An arginine on a loop, just past the end of a helix, stands out in this site on an HPr-rel-A system PqqD family peptide chaperone from a Gammaproteobacteria bacterium. The binder is an antibody Fv.

Target sequence: MQKMWHCPSYDRFHLREWEDEFFLFDAASGDTHLLNALSMAILSLLKQRRLSVDGLIEKLPEAFGAVESPIKRDQLTGYLQQFEEMGLIVSSRSCD

Starting design: VH: QVQLVQSGAEVKKPGASVKVSCKAFGYTSSLSADHWVRQAPGQGLEWVGWINDLFRATRYAQKFQGRVTMTRDTSISTAYMELSRLRSDDTAVYYCARNGNYYFNPPLDYWGQGTMVTVSS VL: DIQMTQSPSSVSASVGDRVTIACQASQSIDDLLNWYQQRPGKAPQLLIYKASNLQSGVPSRFSGSGSGTDFTLTINSLQPEDFATYYCQQYYSLPTTFGGGTKLEIK

Computed backbone of the complex, before any changes:
Amino acid sequence: MQKMWHCPSYDRFHLREWEDEFFLFDAASGDTHLLNALSMAILSLLKQRRLSVDGLIEKLPEAFGAVESPIKRDQLTGYLQQFEEMGLIVSSRSCD
Amino acid sequence: QVQLVQSGAEVKKPGASVKVSCKAFGYTSSLSADHWVRQAPGQGLEWVGWINDLFRATRYAQKFQGRVTMTRDTSISTAYMELSRLRSDDTAVYYCARNGNYYFNPPLDYWGQGTMVTVSS
Amino acid sequence: DIQMTQSPSSVSASVGDRVTIACQASQSIDDLLNWYQQRPGKAPQLLIYKASNLQSGVPSRFSGSGSGTDFTLTINSLQPEDFATYYCQQYYSLPTTFGGGTKLEIK
């Protein structure tokens, strides 16, 4: 069983771009988050469907036009845990 | 709202190259992409490739690999598609299309008017 | 590459009719399928995204359904402006691919 991630609220966030950074306002919590380009790419993929860490490692290179993932598994797992703590994404198990 | 305006029709001979431009009007996020889709007369839609600004990455459909180059000039909000070694079966309308802001994969929210490229001897 | 098969390739119908257009993927694409409308001489326009979500400004007589490999676009009570060609598109993986199109003609 592997942990699956999803961003079901993506379309309800209010997004603004300044230079190479993104402000995300979550109206439900009232929080504003400052996110980098890689974080937004991860959230954008999780908007579309549920993905595991391995699924994200596989799909991120497509967005970058690269052969390998731009981020290591441990770093990506840290991003996902942080996003969950911020209320941006939810997790579940694939057997559910 | 985003509007995409493409360069005018082109008539080319086999072996030549063509460069089509696509200028975006309105606010566009760097987390978005320019896609190119062509349509031969009386035929369906065929994806040629994409370019995104944020990652400066390109991806081309296999049949165009080695003949197509996609570029972007962010300072004038303009994307380009150059197709070389033209042959008669490259005759088509070439569309540029963009995602909405803050995502780079389809759906394609905005479409240019299309550029007819005719390749004839 | 994921092949998308649309059926029928053309259909004749009258104003007020209900029309159903099918799209089948060569492998599961979850719900990552879009529908586009192309009127004669015009660029395609996004109609439905992620299988069943209407794009802003699209009339409610349009609906989409399906997941996995089989997808349906339904048009209830056809209007004169609905006579066009319809394309499905998968975006599960690159290259993103379109169906062959379904031309909807007036009877």

Nothing here is measured in a lab: structures and outcomes alike are computed predictions. Binder residues carry the label VH or VL, and all others belong to the target. Numbering runs sequentially along each chain rather than by an antibody convention. The starting design is the current lead until another outranks it.

VL Y92, in CDR-L3, rests against target R49, and its backbone hydrogen-bonds to R49 and K59. Is predicted binding stronger or weaker with VL Y92W?

Neither; it is about equal, and the current lead stays. Tryptophan makes the same contacts, probably because the hydrogen bonds come from the backbone and either ring can lie against the arginine.

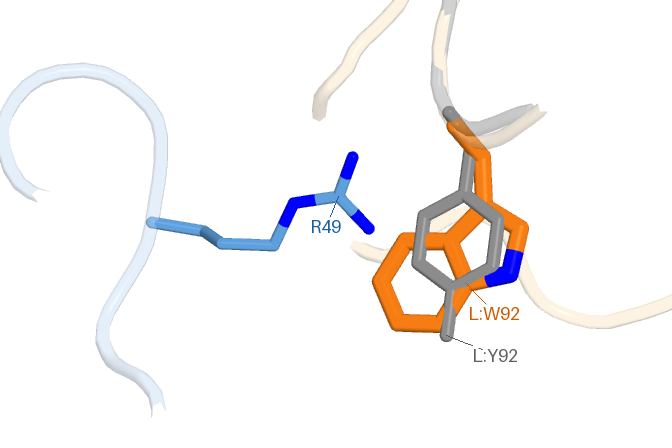
VL Y92W beside target R49, with the old side chain gray, the new one orange and the target residue blue. Throughout, dashed lines are the polar contacts of just the one model drawn; the description keeps to bonds found in a majority of the models.

VH A57, in CDR-H2, touches target F64. Which way does predicted affinity move with VH A57Y?

It stays put, and the change is set aside. Tyrosine keeps the contact with F64 and also reaches G65, so there seems to be room for a ring but little reward for it.

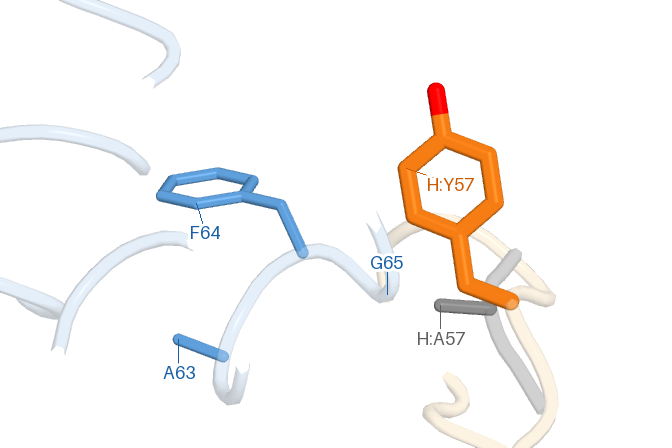
VH A57Y with target A63, F64 and G65.

VL D30, in CDR-L1, only grazes target R49. Should the VL D30T design be expected to bind worse than the current lead?

Yes, far worse. The binder can no longer be placed reliably on the target, so there are no new contacts to read. Losing a negative charge near the arginine may be the cause, though so faint a contact hardly explains the size of the drop.

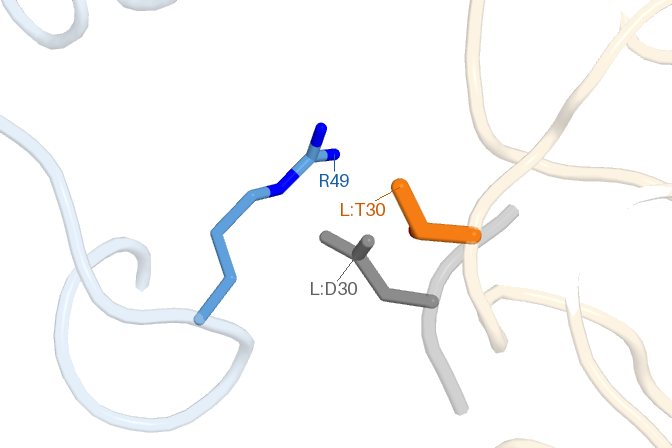
VL D30T with target R49.

VH L31, in CDR-H1, nestles against target F22 and M40, while VL S93, in CDR-L3, brushes K59 and E62. Does VH L31A/VL S93R strengthen predicted binding?

No, it becomes far weaker, and no trustworthy arrangement of the complex emerges. Alanine may leave a hydrophobic patch uncovered, or arginine may sit badly near target K59. This design cannot separate the two.

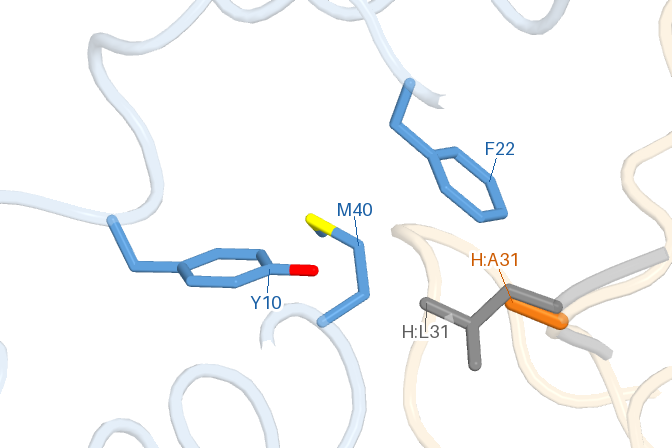
VH L31A with target Y10, F22 and M40.

VH P106, in CDR-H3, makes only glancing contact with target Q48. Which word fits the modelled binding of VH P106G, stronger or weaker?

Stronger, and this design becomes the current lead. Glycine has just as little contact with Q48, so the contacts at this position do not explain the gain. Replacing a rigid proline may let the loop settle more comfortably.

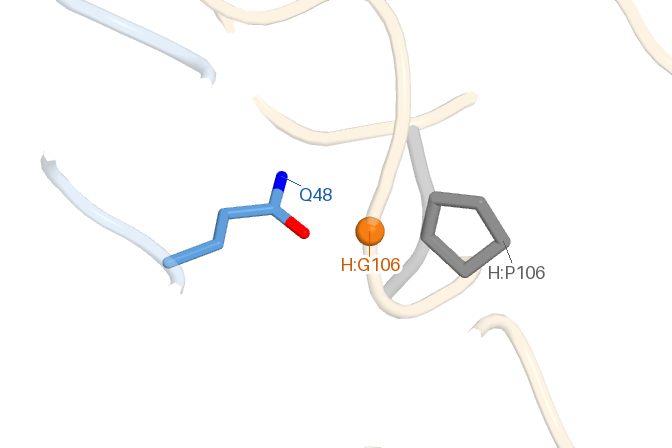
VH P106G with target Q48.

In the current lead, VH Y27 of CDR-H1 hydrogen-bonds to target E17. In which direction does VH Y27F take the computed affinity?

Downward. Phenylalanine lacks the hydroxyl and makes no lasting contact with the target. VH L31 also loses M40, and VH Y102 loses its hydrogen bonds to Y10 and L15, which suggests that the bond to E17 helps seat this whole side of the interface.

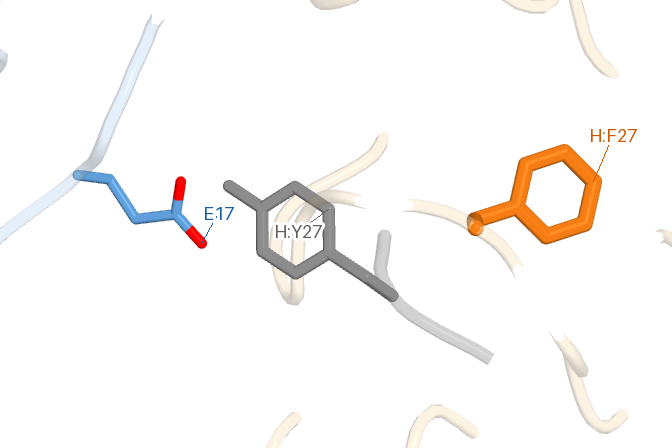
VH Y27F with target E17.

VL L32, in CDR-L1, lies against target R49, and VL Y91, in CDR-L3, skims Q48. Is VL L32Y/Y91K expected to bind worse than the current lead?

Yes, it is. The new VL Y32 touches both Q48 and R49, but VL K91 finds no steady partner. A lysine may be unwelcome near this basic stretch of the target, or the larger ring may fit poorly; either change could be responsible.

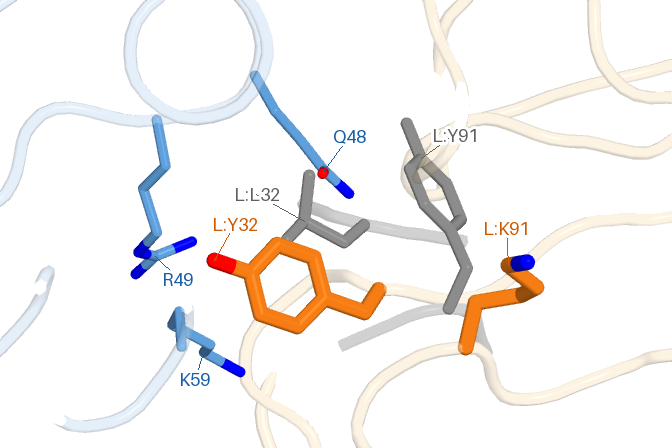
VL L32Y/Y91K with target Q48, R49 and K59.

VH Y103, in CDR-H3, lightly touches target S44 and Q48, and VL D30 forms a salt bridge with R49 in the current lead. Does VH Y103I/VL D30L strengthen modelled binding?

No, it weakens it. The isoleucine meets A41, and the leucine leans on R49 with no charge to pair with it. Losing the salt bridge is a plausible cost, in line with VL D30T, but the VH change may contribute too.

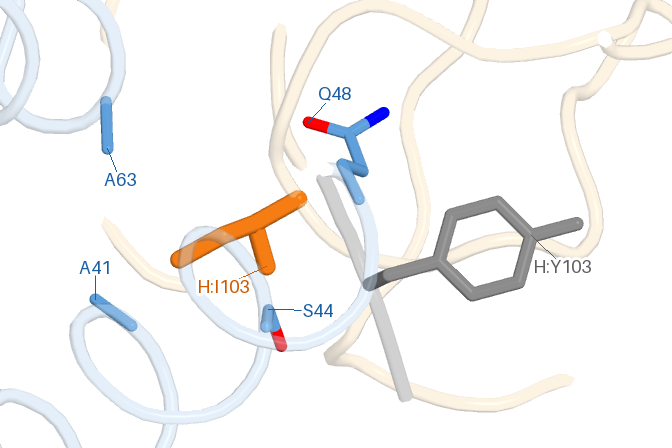
VH Y103I with target A41, S44, Q48 and A63.

VH F55, in CDR-H2, covers a nonpolar patch made of target A37, A41, A63 and F64. Does VH F55V make predicted binding stronger or weaker?

Neither, so the current lead keeps its phenylalanine. Valine reaches only F64, but VH L54 now touches F64 as well, and VH N105 gains hydrogen bonds to the side chain and backbone of S44. These gains may offset the lost packing.

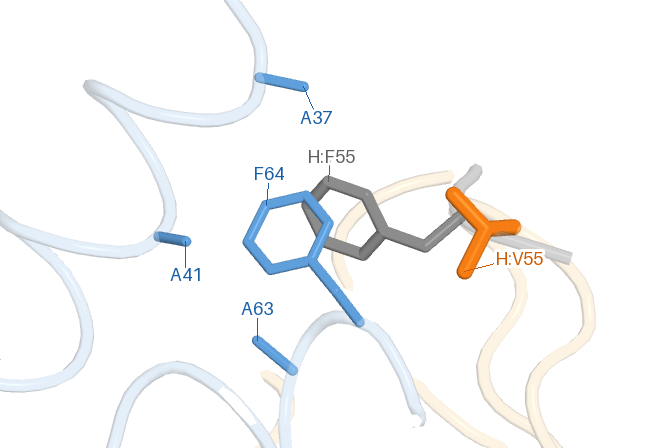
VH F55V with target A37, A41, A63 and F64.

VL D30 still pairs its charge with target R49. Where does predicted affinity go with VL D30E?

Upward, and the change joins VH P106G in the current lead. Glutamate keeps the salt bridge, and its extra methylene may let the carboxylate meet the arginine at a better distance or angle. A preference for an acid here would also fit the poorer threonine and leucine designs.

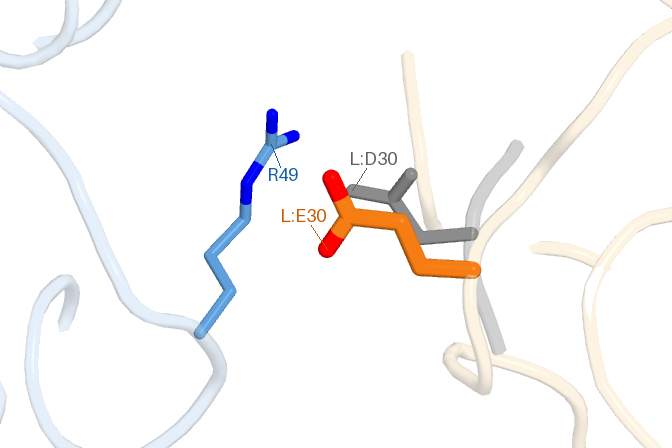
VL D30E with target R49.

VH S30, in CDR-H1, hydrogen-bonds to target E17 through both backbone and side chain. VL Y92 sits against R49 and bonds to K59 through its backbone. Does VH S30R/VL Y92F strengthen computed binding?

Yes, and both changes pass into the current lead. VH R30 keeps the backbone bond, lies along E17 and forms a salt bridge with D20, while VL F92 preserves the tyrosine's contacts. Elsewhere, VH Y103 picks up Y10 and D11, and VH N105 loses a backbone bond to Q48. A positive charge beside the target's acidic loop is an appealing explanation, but neither change is tested alone.

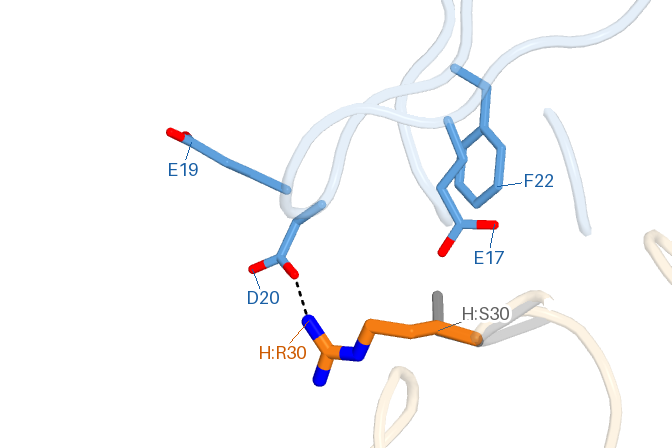
VH S30R with target E17, E19, D20 and F22.

VH Y102, in CDR-H3, presses against target L15 and F22. Its hydroxyl bonds to the backbone of L15, and its own backbone bonds to Y10. Is modelled binding stronger or weaker with VH Y102W?

Weaker. Tryptophan touches L15, L24, M40, L43 and K47 and makes a backbone bond to S44, but the tyrosine's hydrogen bonds are gone. Among other shifts, VH R30 loses its salt bridge to D20. The bulkier ring seems to force a different fit, in which broader packing does not repay the lost polar contacts.

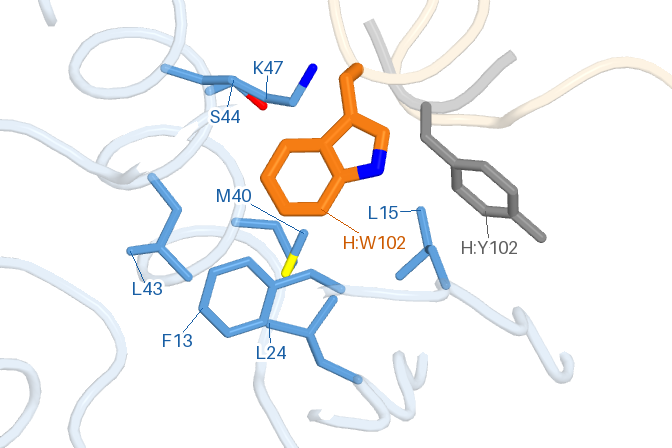
VH Y102W with target L15, L24, M40, L43, S44 and K47.

VH Y103 now rests on target Y10 and K47 and hydrogen-bonds to D11. Which way does predicted affinity move with VH Y103I alone?

Downward. Isoleucine again meets A41 and has no hydroxyl to offer D11. The bonds from VH Y27 to E17 and from VH Y102 to L15 also disappear, so the tyrosine probably helps hold the surrounding interface in place. This change may therefore account for some of the earlier loss with VH Y103I/VL D30L.

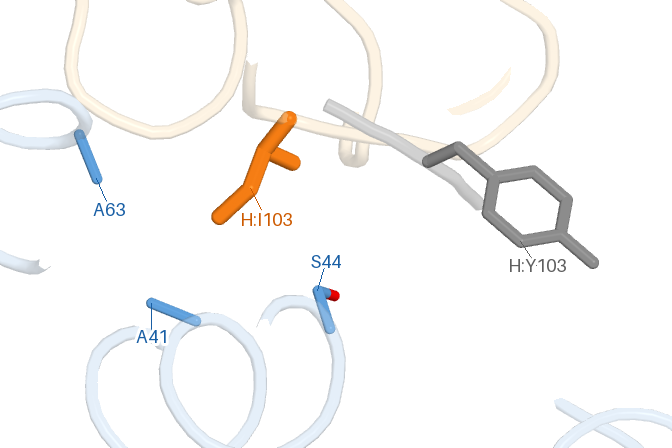
VH Y103I with target A41, S44 and A63, the old binder overlaid on the new pose.

VL S93 remains at the fringe of target K59 and E62. Should VL S93K be expected to bind worse than the current lead?

Yes, worse. Lysine only brushes K59 and makes no salt bridge with E62, although VH N105 regains its backbone bond to Q48. The contacts say little about why, but repulsion from K59 would fit both this result and the design containing VL S93R.

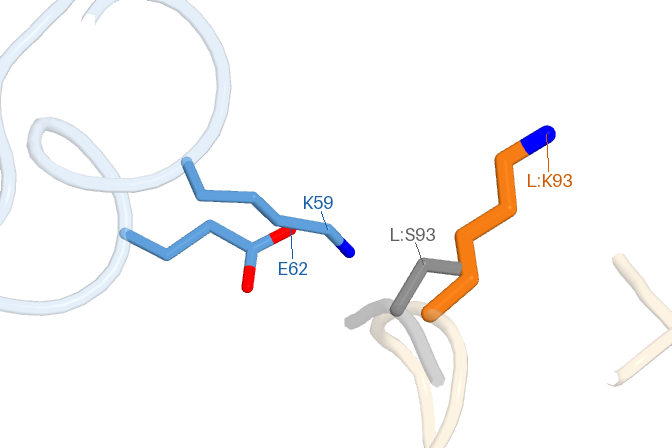
VL S93K with target K59 and E62.

VH Y102 still has its ring against target L15 and F22 and its hydrogen bonds to Y10 and L15. Does VH Y102S strengthen predicted binding?

No, it becomes far weaker. Serine touches Y10 and makes a backbone bond to S44 but reaches neither L15 nor F22, and VH Y103 lets go of Y10 and D11. New bonds from VH N52 and VH R59 to the target's backbone do not make up the difference. Since both a larger and a smaller residue fare worse, this spot appears to suit tyrosine's particular pairing of ring and hydroxyl.

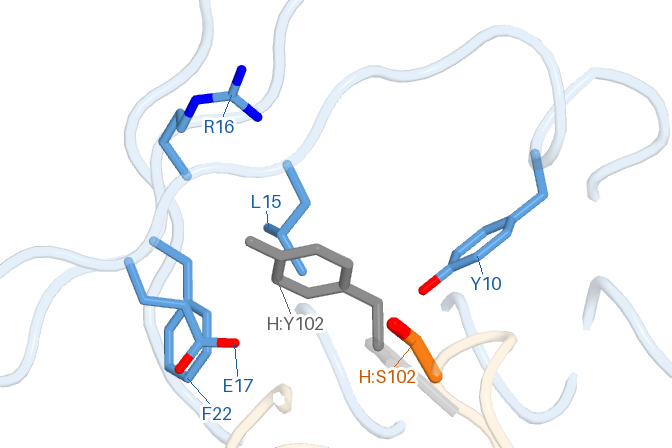
VH Y102S with target Y10, L15, R16, E17 and F22.

VL F92 lies against target R49, with its backbone bonded to K59. Is the VL F92L design predicted to bind worse than the current lead?

No, about the same, and the current lead stays. Leucine keeps both contacts. Together with VL Y92W, this suggests that the position accepts a range of bulky side chains, aromatic or not.

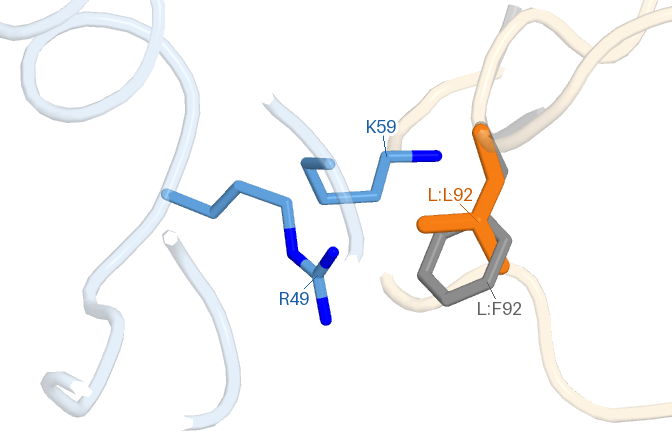
VL F92L with target R49 and K59.

The best design overall carries VH S30R/P106G and VL D30E/Y92F. Its interface is modelled with confidence, and its predicted binding is far better than that of the starting design.

Final design: VH: QVQLVQSGAEVKKPGASVKVSCKAFGYTSRLSADHWVRQAPGQGLEWVGWINDLFRATRYAQKFQGRVTMTRDTSISTAYMELSRLRSDDTAVYYCARNGNYYFNGPLDYWGQGTMVTVSS VL: DIQMTQSPSSVSASVGDRVTIACQASQSIEDLLNWYQQRPGKAPQLLIYKASNLQSGVPSRFSGSGSGTDFTLTINSLQPEDFATYYCQQYFSLPTTFGGGTKLEIK

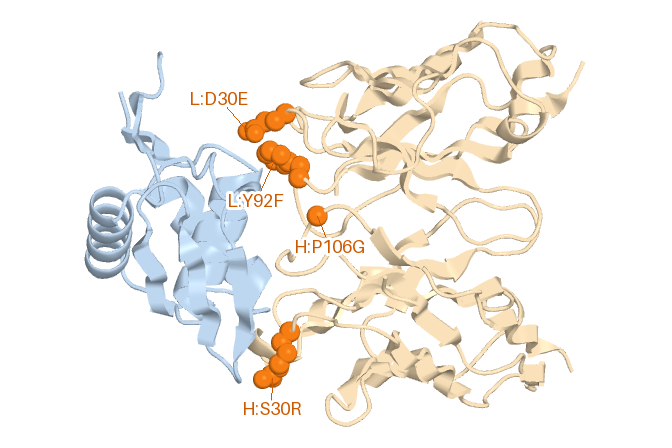
The whole final complex, with the target pale blue, the binder pale orange and the side chains that differ from the start as orange spheres.

Against this target, the predictions favor complementary charges on both sides of the site. Target R49 is best met by an acid at VL 30, with glutamate ahead of aspartate, flanked by packing from VL L32 and a bulky residue at VL 92. On the acidic side, target E17 favors the hydroxyl of VH Y27, and D20 pairs with VH R30 in the best design, though that arginine's own contribution is not isolated.

In CDR-H3, the predictions favor tyrosine at VH 102 against target L15 and F22, tyrosine at VH 103 reaching Y10 and D11, and glycine over proline at VH 106. Hydrophobic side chains at VH 31, 54, 55 and 104 cover the target's nonpolar surface around F22, M40, A41, A63 and F64. There is some latitude at VH 55 and VH 57, where a smaller and a larger residue, respectively, make little difference.

The predictions argue against removing the acid at VL 30, replacing those VH tyrosines or placing a positive charge at VL 93. Shrinking VH L31, enlarging VL L32 and putting lysine at VL 91 are suspect too, though each appears only alongside another change. Touching more of the target is not enough to raise predicted affinity, especially when it costs a well-placed hydrogen bond or salt bridge.